Designing an antibody Fv against MORN repeat-containing protein 5

The target is MORN repeat-containing protein 5 from Thalassiosirophycidae, possibly a single domain of it.

Target sequence: MDSSKNNQRPTEEQRPRSLSVENSNYTIAGIKGKYTGEINQEGKPHGSGSFVREHGGITYVGEWRDGGRVREGAYYNGGRLLGNVVWE

Starting antibody, numbered sequentially along each chain: VH: EVKLVESGGGLVKPGGSLKLSCAASGFTSRFPLMSWVRQTADKRLEWVASILTPSNTSYSGSVKGRFTISRDIARNILYLQMSSLRSEDTAMYYCARPYGYSGEFAYWGQGTLVTVSA VL: DVVVTQTPLSLPVSLGDQASISCRSSQSVVTSFGQTFVEWYLQKPGQSPKLLIYKVSNRFSGVPDRFSGSGSGTDFTLKISRVEAEDLGVYYCFQRTESTDTFGGGTKLEIK

Co-folded model of the target and the binder:
Amino acid sequence: MDSSKNNQRPTEEQRPRSLSVENSNYTIAGIKGKYTGEINQEGKPHGSGSFVREHGGITYVGEWRDGGRVREGAYYNGGRLLGNVVWE
Amino acid sequence: EVKLVESGGGLVKPGGSLKLSCAASGFTSRFPLMSWVRQTADKRLEWVASILTPSNTSYSGSVKGRFTISRDIARNILYLQMSSLRSEDTAMYYCARPYGYSGEFAYWGQGTLVTVSA
Amino acid sequence: DVVVTQTPLSLPVSLGDQASISCRSSQSVVTSFGQTFVEWYLQKPGQSPKLLIYKVSNRFSGVPDRFSGSGSGTDFTLKISRVEAEDLGVYYCFQRTESTDTFGGGTKLEIK
């Protein structure tokens, strides 16, 4: 995906190349929270995104594919890193 | 090409305010932890603040309560609002971000100079 | 509060020498995930710092394999197996914990 569109934008070419949501309600692996990031056509996390749990405040930031976590990401609490993880 | 560009530095009197900006481009991930790091004239480095989301921020003790970090995710801009400035805040201010989710300061800008002087 | 002590402050070397820089913490820096986030940076004159090593021992992309990082607990080391002229500058260790981020005071690697 080309993410450089802030530099050249005809009016009709300002359409997003990927779908995204902000601070939207999701349940991921049985945990309710807010997701911000890219989604696929089915509305599932897909691409880069963050998920903050409704309770406890732990935030995951990482890569997603069809609703599942892929490649790598990191867990934070209060802006402080708890650890990073790699997924298969 | 990955690029970070800071701006907004200048000369300000003690007690004054200043807002720094950092424009980021060439990155594939939209949601990295973004940070401000400053370097004083004696070449010491000091982490200043980091932001993941508006509710996920952290500050060094030396600036907490006086500085506010924020970001515009859609425009890929990082900000530092500085208030109640002191002479010890004089430094070159860098923005920085990780590569992916590792190496907290893998990419740095060129810096913007803040001078706090009567 | 975590205190990070970096030694030596100045390290004169001849080209081709091995160099070793120490970074010590007043407290263990292992996170609740059992992970250690110690990083090493090089700043050449007139430039911004550059990442060399992350997570104790991983070389960042493009960093020559003559650079290596090691350590655990409170003691961490950066080694340069054969110093080249392009390696001269100031080296900083960096520690990221669940409470704060802290840089070491720096080590100037210089020819002598």

All structures and binding changes here are computed rather than measured, reflecting how a structure prediction model rates each variant's interface.

Problem: What does heavy Ser29Tyr, in CDR-H1, do to the starting design?

Solution: The modelled interaction gets stronger. Serine only grazes target Ser48, whereas tyrosine packs against it, so the longer reach probably helps. Heavy Ser58 also settles against target Gly79. This variant becomes the best design so far.

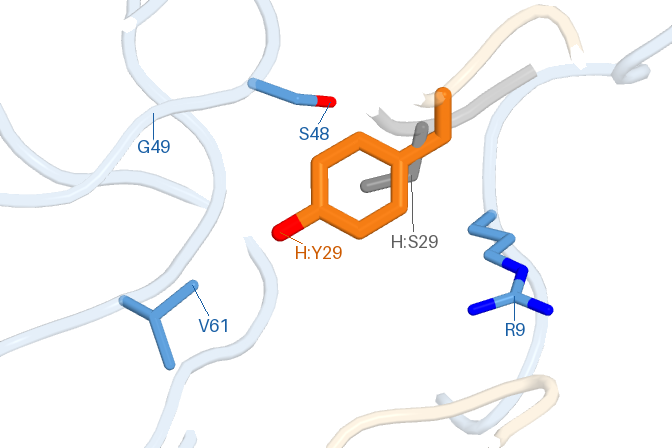
Heavy Ser29Tyr near target Ser48 and Gly49, with the old side chain gray, the new one orange and target residues blue. In every panel, a dashed line is a polar contact in that particular model; only those that persist from model to model count as bonds in the text.

Problem: How does heavy Phe27Arg/Leu52Met, in CDR-H1 and CDR-H2, compare with the best design so far?

Solution: It ranks far worse and is dropped. Position 27 makes no lasting target contact either way, and methionine covers target Thr59, Val61 and Tyr76 as leucine does. Yet the pose shifts, and heavy Ser58 loses its hydrogen bond to the target Gly79 backbone. Phe27 may support the loop's shape, but the mutations cannot be judged separately.

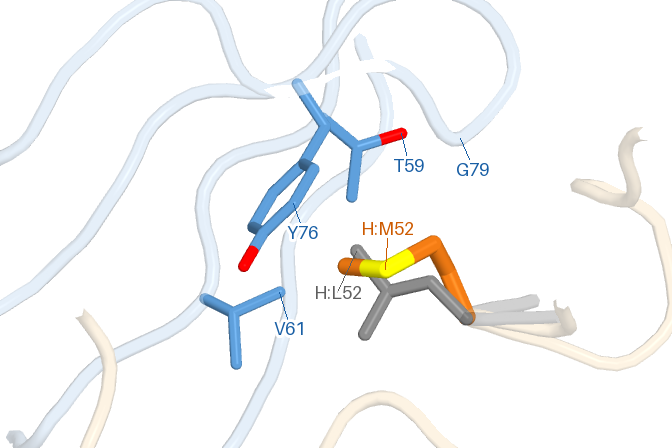
Heavy Leu52Met beside target Thr59, Val61 and Tyr76.

Problem: What happens with heavy Ser58Val, in CDR-H2?

Solution: The ranking holds about level, and serine stays. Valine still packs against target Gly79 and Arg80 but lacks the hydroxyl that bonds to the Gly79 backbone. Heavy Asn56 loses its bond to that backbone too, suggesting that these two bonds are dispensable.

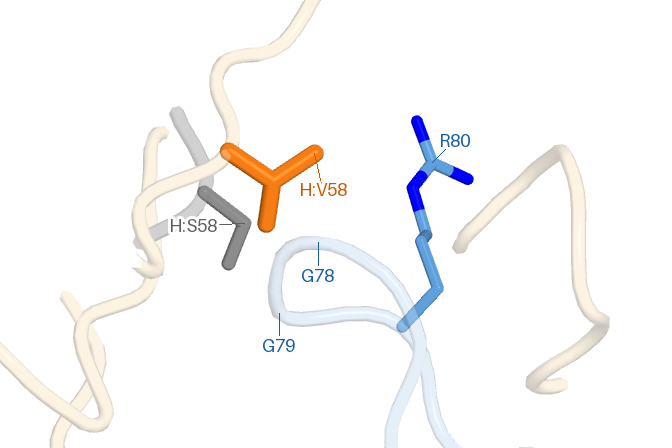
Heavy Ser58Val beside target Gly78, Gly79 and Arg80.

Problem: What comes of pairing heavy Tyr99Phe, in CDR-H3, with light Phe37Leu, in CDR-L1?

Solution: The modelled interface deteriorates, so neither is kept. Heavy position 99 loses its packing and backbone hydrogen bond with target Arg9. Light Leu37 lies against target Leu81 and Leu82 instead of Leu81 and Gly83. The pose moves, pulling heavy Tyr29 off target Ser48. Either mutation could be responsible.

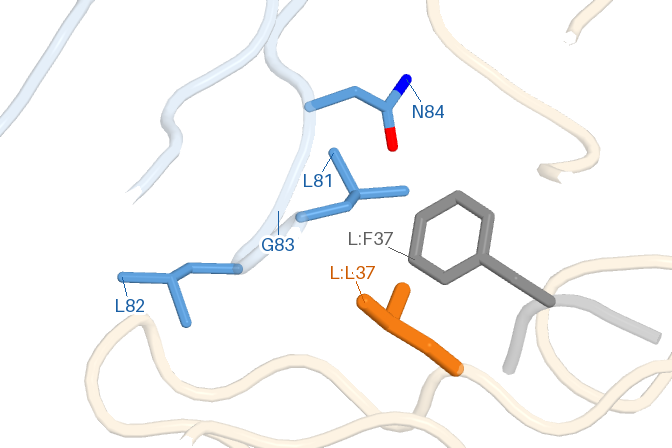
Light Phe37Leu beside target Leu81, Leu82 and Gly83.

Problem: And light Phe37Val on its own?

Solution: The modelled interaction gets much weaker, and phenylalanine stays. Its ring spans target Leu81 and Gly83, while valine hardly reaches Leu81. The pose shifts, bringing light Arg96 near the like charge of target Arg80. Glycine leaves a strand's backbone exposed, and a broad ring probably covers that surface better than a short branch.

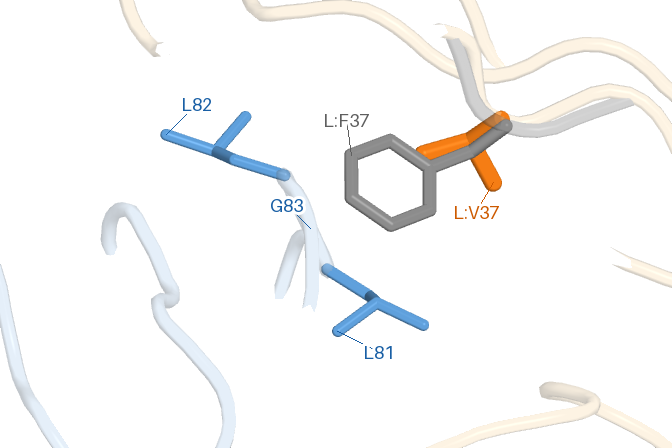
Light Phe37Val beside target Leu81 and Gly83.

Problem: How does heavy Leu52Phe fare together with light Lys55Glu, in CDR-L2?

Solution: This variant ranks far worse and is discarded. Heavy Phe52 keeps target Val61 and Tyr76 but loses Thr59. Light Glu55 only brushes target Asn84, where lysine makes a hydrogen bond. The bulkier ring, the reversed charge or both may be the cause.

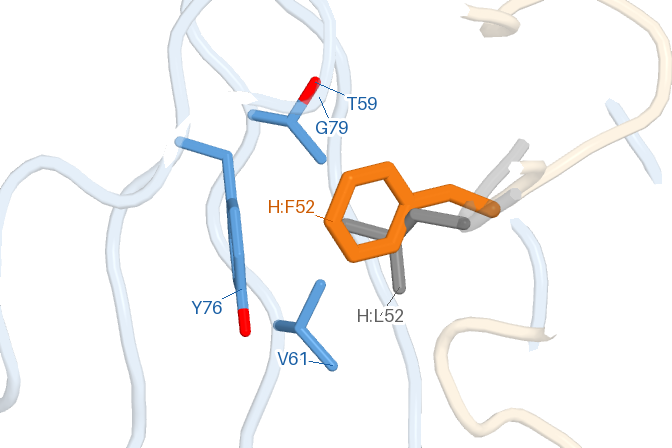
Heavy Leu52Phe beside target Thr59, Val61 and Tyr76.

Problem: What is the effect of heavy Arg30Lys/Ser102Gly, in CDR-H1 and CDR-H3?

Solution: The modelled interaction is about as strong as before, and the pair is not adopted. Arginine just grazes target Ser20, while lysine forms a salt bridge with target Glu38. Glycine trades serine's hydrogen bond to target Asn84 for a backbone bond to target Tyr76. Gains and losses may cancel.

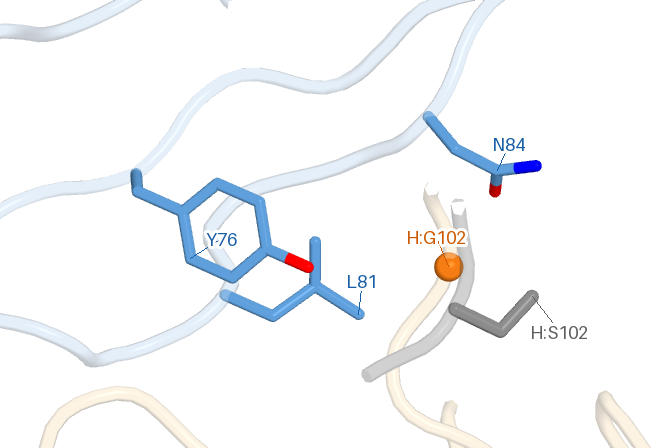
Heavy Ser102Gly among target Tyr76, Leu81 and Asn84.

Problem: What does heavy Tyr29Gln do?

Solution: It ranks about the same, so tyrosine remains. Glutamine makes only glancing contact with target Ser48, while heavy Phe31 gains packing on target Val61. Neither a ring nor close packing on Ser48 therefore seems essential, though tyrosine and glutamine are both larger than the original serine.

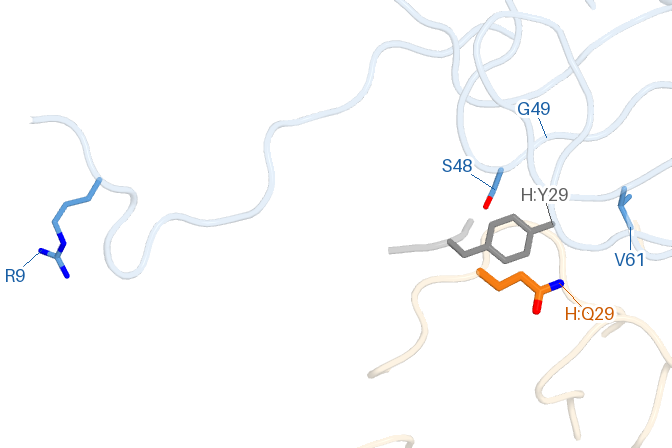
Heavy Tyr29Gln near target Ser48, Gly49 and Val61.

Problem: Where does heavy Thr57Ile/Ser102Thr, in CDR-H2 and CDR-H3, land?

Solution: The modelled interface improves, making this the best design so far. Isoleucine, like threonine before it, only skims target Gly78 and Gly79, though neighbouring heavy Asn56 now packs on Gly79. Heavy Thr102 packs against target Asn84 in place of serine's hydrogen bond. Its extra methyl may give a snugger fit, but neither mutation is tested alone.

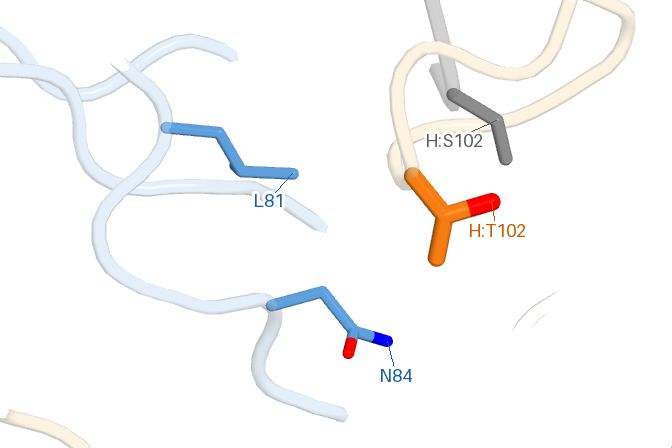
Heavy Ser102Thr beside target Leu81 and Asn84.

Problem: What follows from light Asp101Asn, in CDR-L3?

Solution: The modelled interaction gets weaker, and aspartate is retained. Asparagine is similar in shape but uncharged, so the salt bridge to target Arg80 disappears. Hydrogen bonds to Arg80 from heavy Ser58 and the backbones of light Thr97 and Thr100 go too. The charge apparently holds the arginine in place for a whole network.

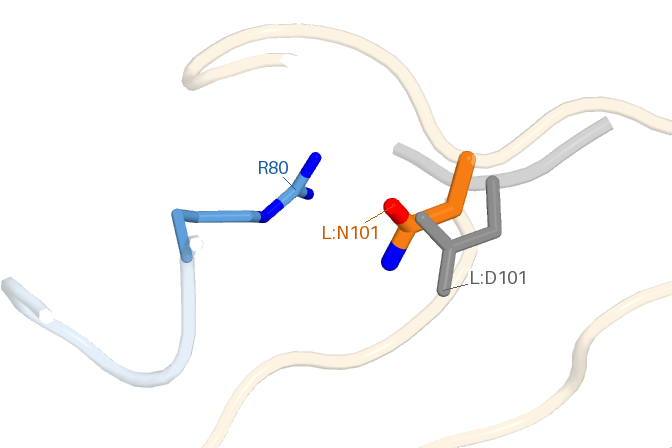
Light Asp101Asn beside target Arg80.

Problem: What about heavy Phe31Ile, in CDR-H1, with light Asp101Ser?

Solution: The variant ranks worse and is set aside. Phenylalanine lies across target Thr36, Gly37, Ser48 and Gly49, whereas isoleucine only brushes target Thr36 and Val61. Light Ser101 offers target Arg80 a hydrogen bond instead of a salt bridge, and the pose shifts. Losing the charge could explain the decline, so the ring's share is uncertain.

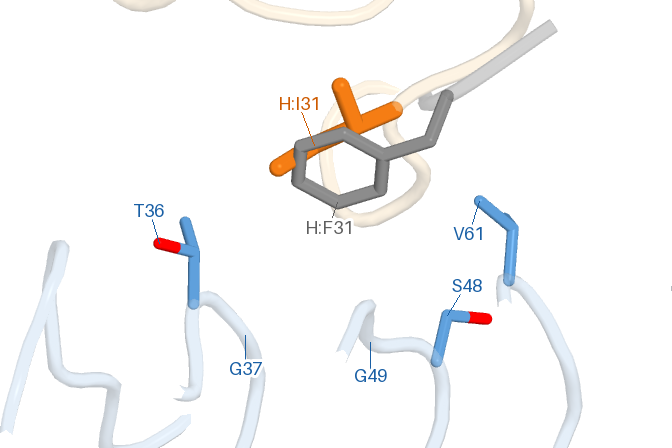
Heavy Phe31Ile near target Thr36, Gly37, Ser48 and Gly49.

Problem: How does heavy Ile57Pro/Thr102Gly turn out?

Solution: The modelled interface deteriorates, and both are left behind. Proline loses isoleucine's faint contact with target Gly78 and Gly79, and heavy Asn56 and Ser58 lose their hydrogen bonds to target Gly79 and Arg80, respectively. Glycine swaps packing on target Asn84 for a backbone bond to Tyr76. Proline may distort CDR-H2, though removing threonine could also matter.

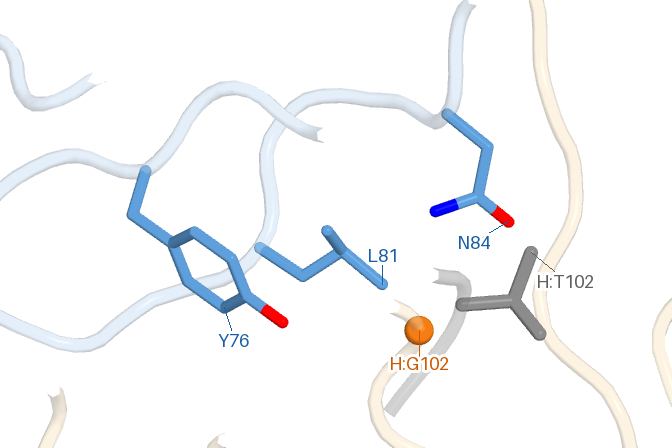
Heavy Thr102Gly among target Tyr76, Leu81 and Asn84.

Problem: What does light Thr31Val/Phe37Gln, both in CDR-L1, bring?

Solution: The modelled interaction gets much weaker, so the pair is rejected. Valine lacks threonine's hydroxyl and loses both the hydrogen bond to the target Leu82 backbone and the packing on that residue. Glutamine keeps target Leu81 but not Gly83. This fits a preference for a ring at light 37, although the mutations are not separated.

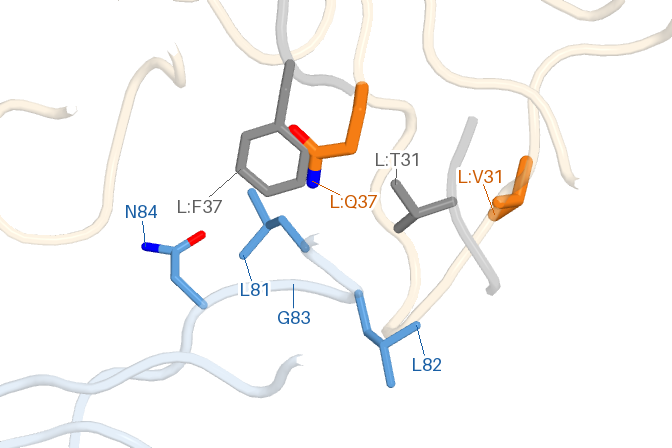
Light Thr31Val/Phe37Gln beside target Leu81, Leu82 and Gly83.

Problem: How does heavy Pro32Ile/Glu104Pro, in CDR-H1 and CDR-H3, compare?

Solution: It ranks better and becomes the best design so far. Neither position holds a target contact before or after, so direct contacts do not explain the gain. Nearby, heavy Arg30 gains a salt bridge with target Glu22, heavy Phe31 reaches target Ser50, and the heavy Tyr101 backbone bonds to target Tyr76. Moving prolines into and out of loops may reposition these neighbours.

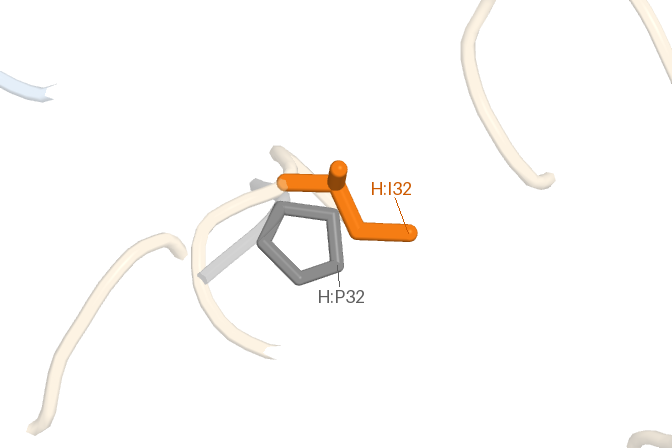
Heavy Pro32Ile, with no target residue close enough to be drawn.

Problem: What happens with light Phe33Tyr, in CDR-L1?

Solution: The modelled interface is essentially unchanged, and phenylalanine stays. Both rings pack against target Tyr75, Leu82 and Gly83. The added hydroxyl finds no hydrogen-bonding partner on the target, so the ring seems to do the work.

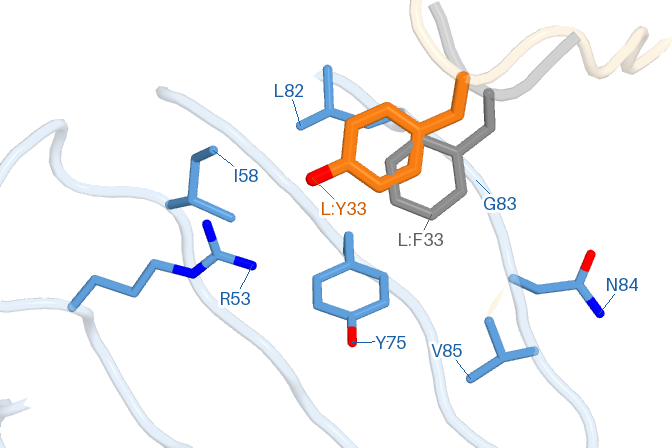
Light Phe33Tyr beside target Tyr75, Leu82 and Gly83.

Problem: What is the result of heavy Gly103Phe, in CDR-H3?

Solution: It ranks worse and is not kept. Glycine only grazes target Tyr76. Phenylalanine packs on target Leu81 and Asn84, but heavy Thr102 loses its contact with Leu81. The ring may crowd its neighbour, or the loop may need glycine's flexibility.

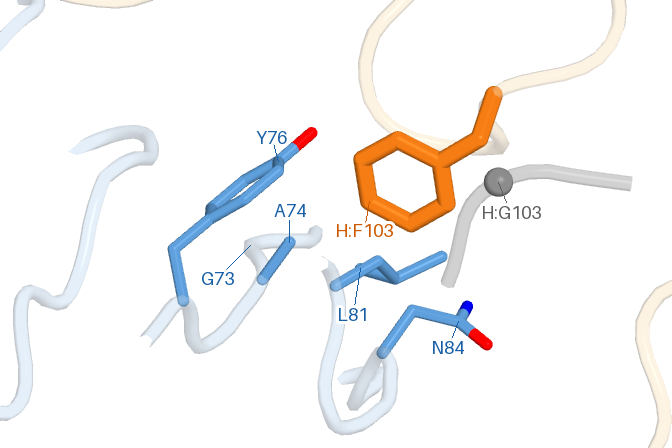
Heavy Gly103Phe near target Tyr76, Leu81 and Asn84.

The best design overall carries heavy Ser29Tyr/Pro32Ile/Thr57Ile/Ser102Thr/Glu104Pro and the original light chain. It ranks far better than the start, with a confidently predicted interface.

Final sequence: VH: EVKLVESGGGLVKPGGSLKLSCAASGFTYRFILMSWVRQTADKRLEWVASILTPSNISYSGSVKGRFTISRDIARNILYLQMSSLRSEDTAMYYCARPYGYTGPFAYWGQGTLVTVSA VL: DVVVTQTPLSLPVSLGDQASISCRSSQSVVTSFGQTFVEWYLQKPGQSPKLLIYKVSNRFSGVPDRFSGSGSGTDFTLKISRVEAEDLGVYYCFQRTESTDTFGGGTKLEIK

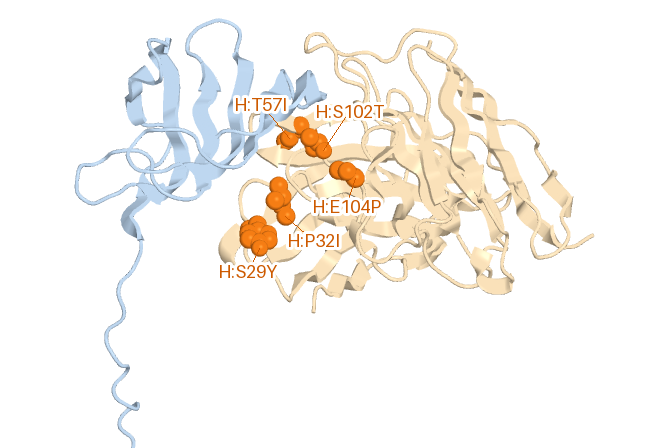
The final complex, with the target pale blue, the antibody pale orange and the side chains that differ from the start as orange spheres.

The predictions favor aromatic rings over this target's glycine-rich strands. The best support is for light Phe37 on target Leu81 and Gly83, while light 33 accepts phenylalanine or tyrosine. Heavy Phe31 covers the target patch around Gly37 and Gly49, but is never changed alone. Heavy Tyr101, never mutated, lies over target Val61, Gly62, Glu72 and Gly73.

They also favor a negative charge at light 101, facing target Arg80. On evidence from paired mutations only, they support keeping light Thr31 and Lys55 as hydrogen-bonding partners for target Leu82 and Asn84, and heavy Leu52 against target Val61 and Tyr76. Heavy 29 does well with tyrosine or glutamine. Heavy Ile57 with Thr102, and Ile32 with Pro104, are favored as pairs, the latter without touching the target.

The models argue against shrinking light Phe37, neutralizing light Asp101 or placing a bulky ring at heavy 103, even one that makes new contacts.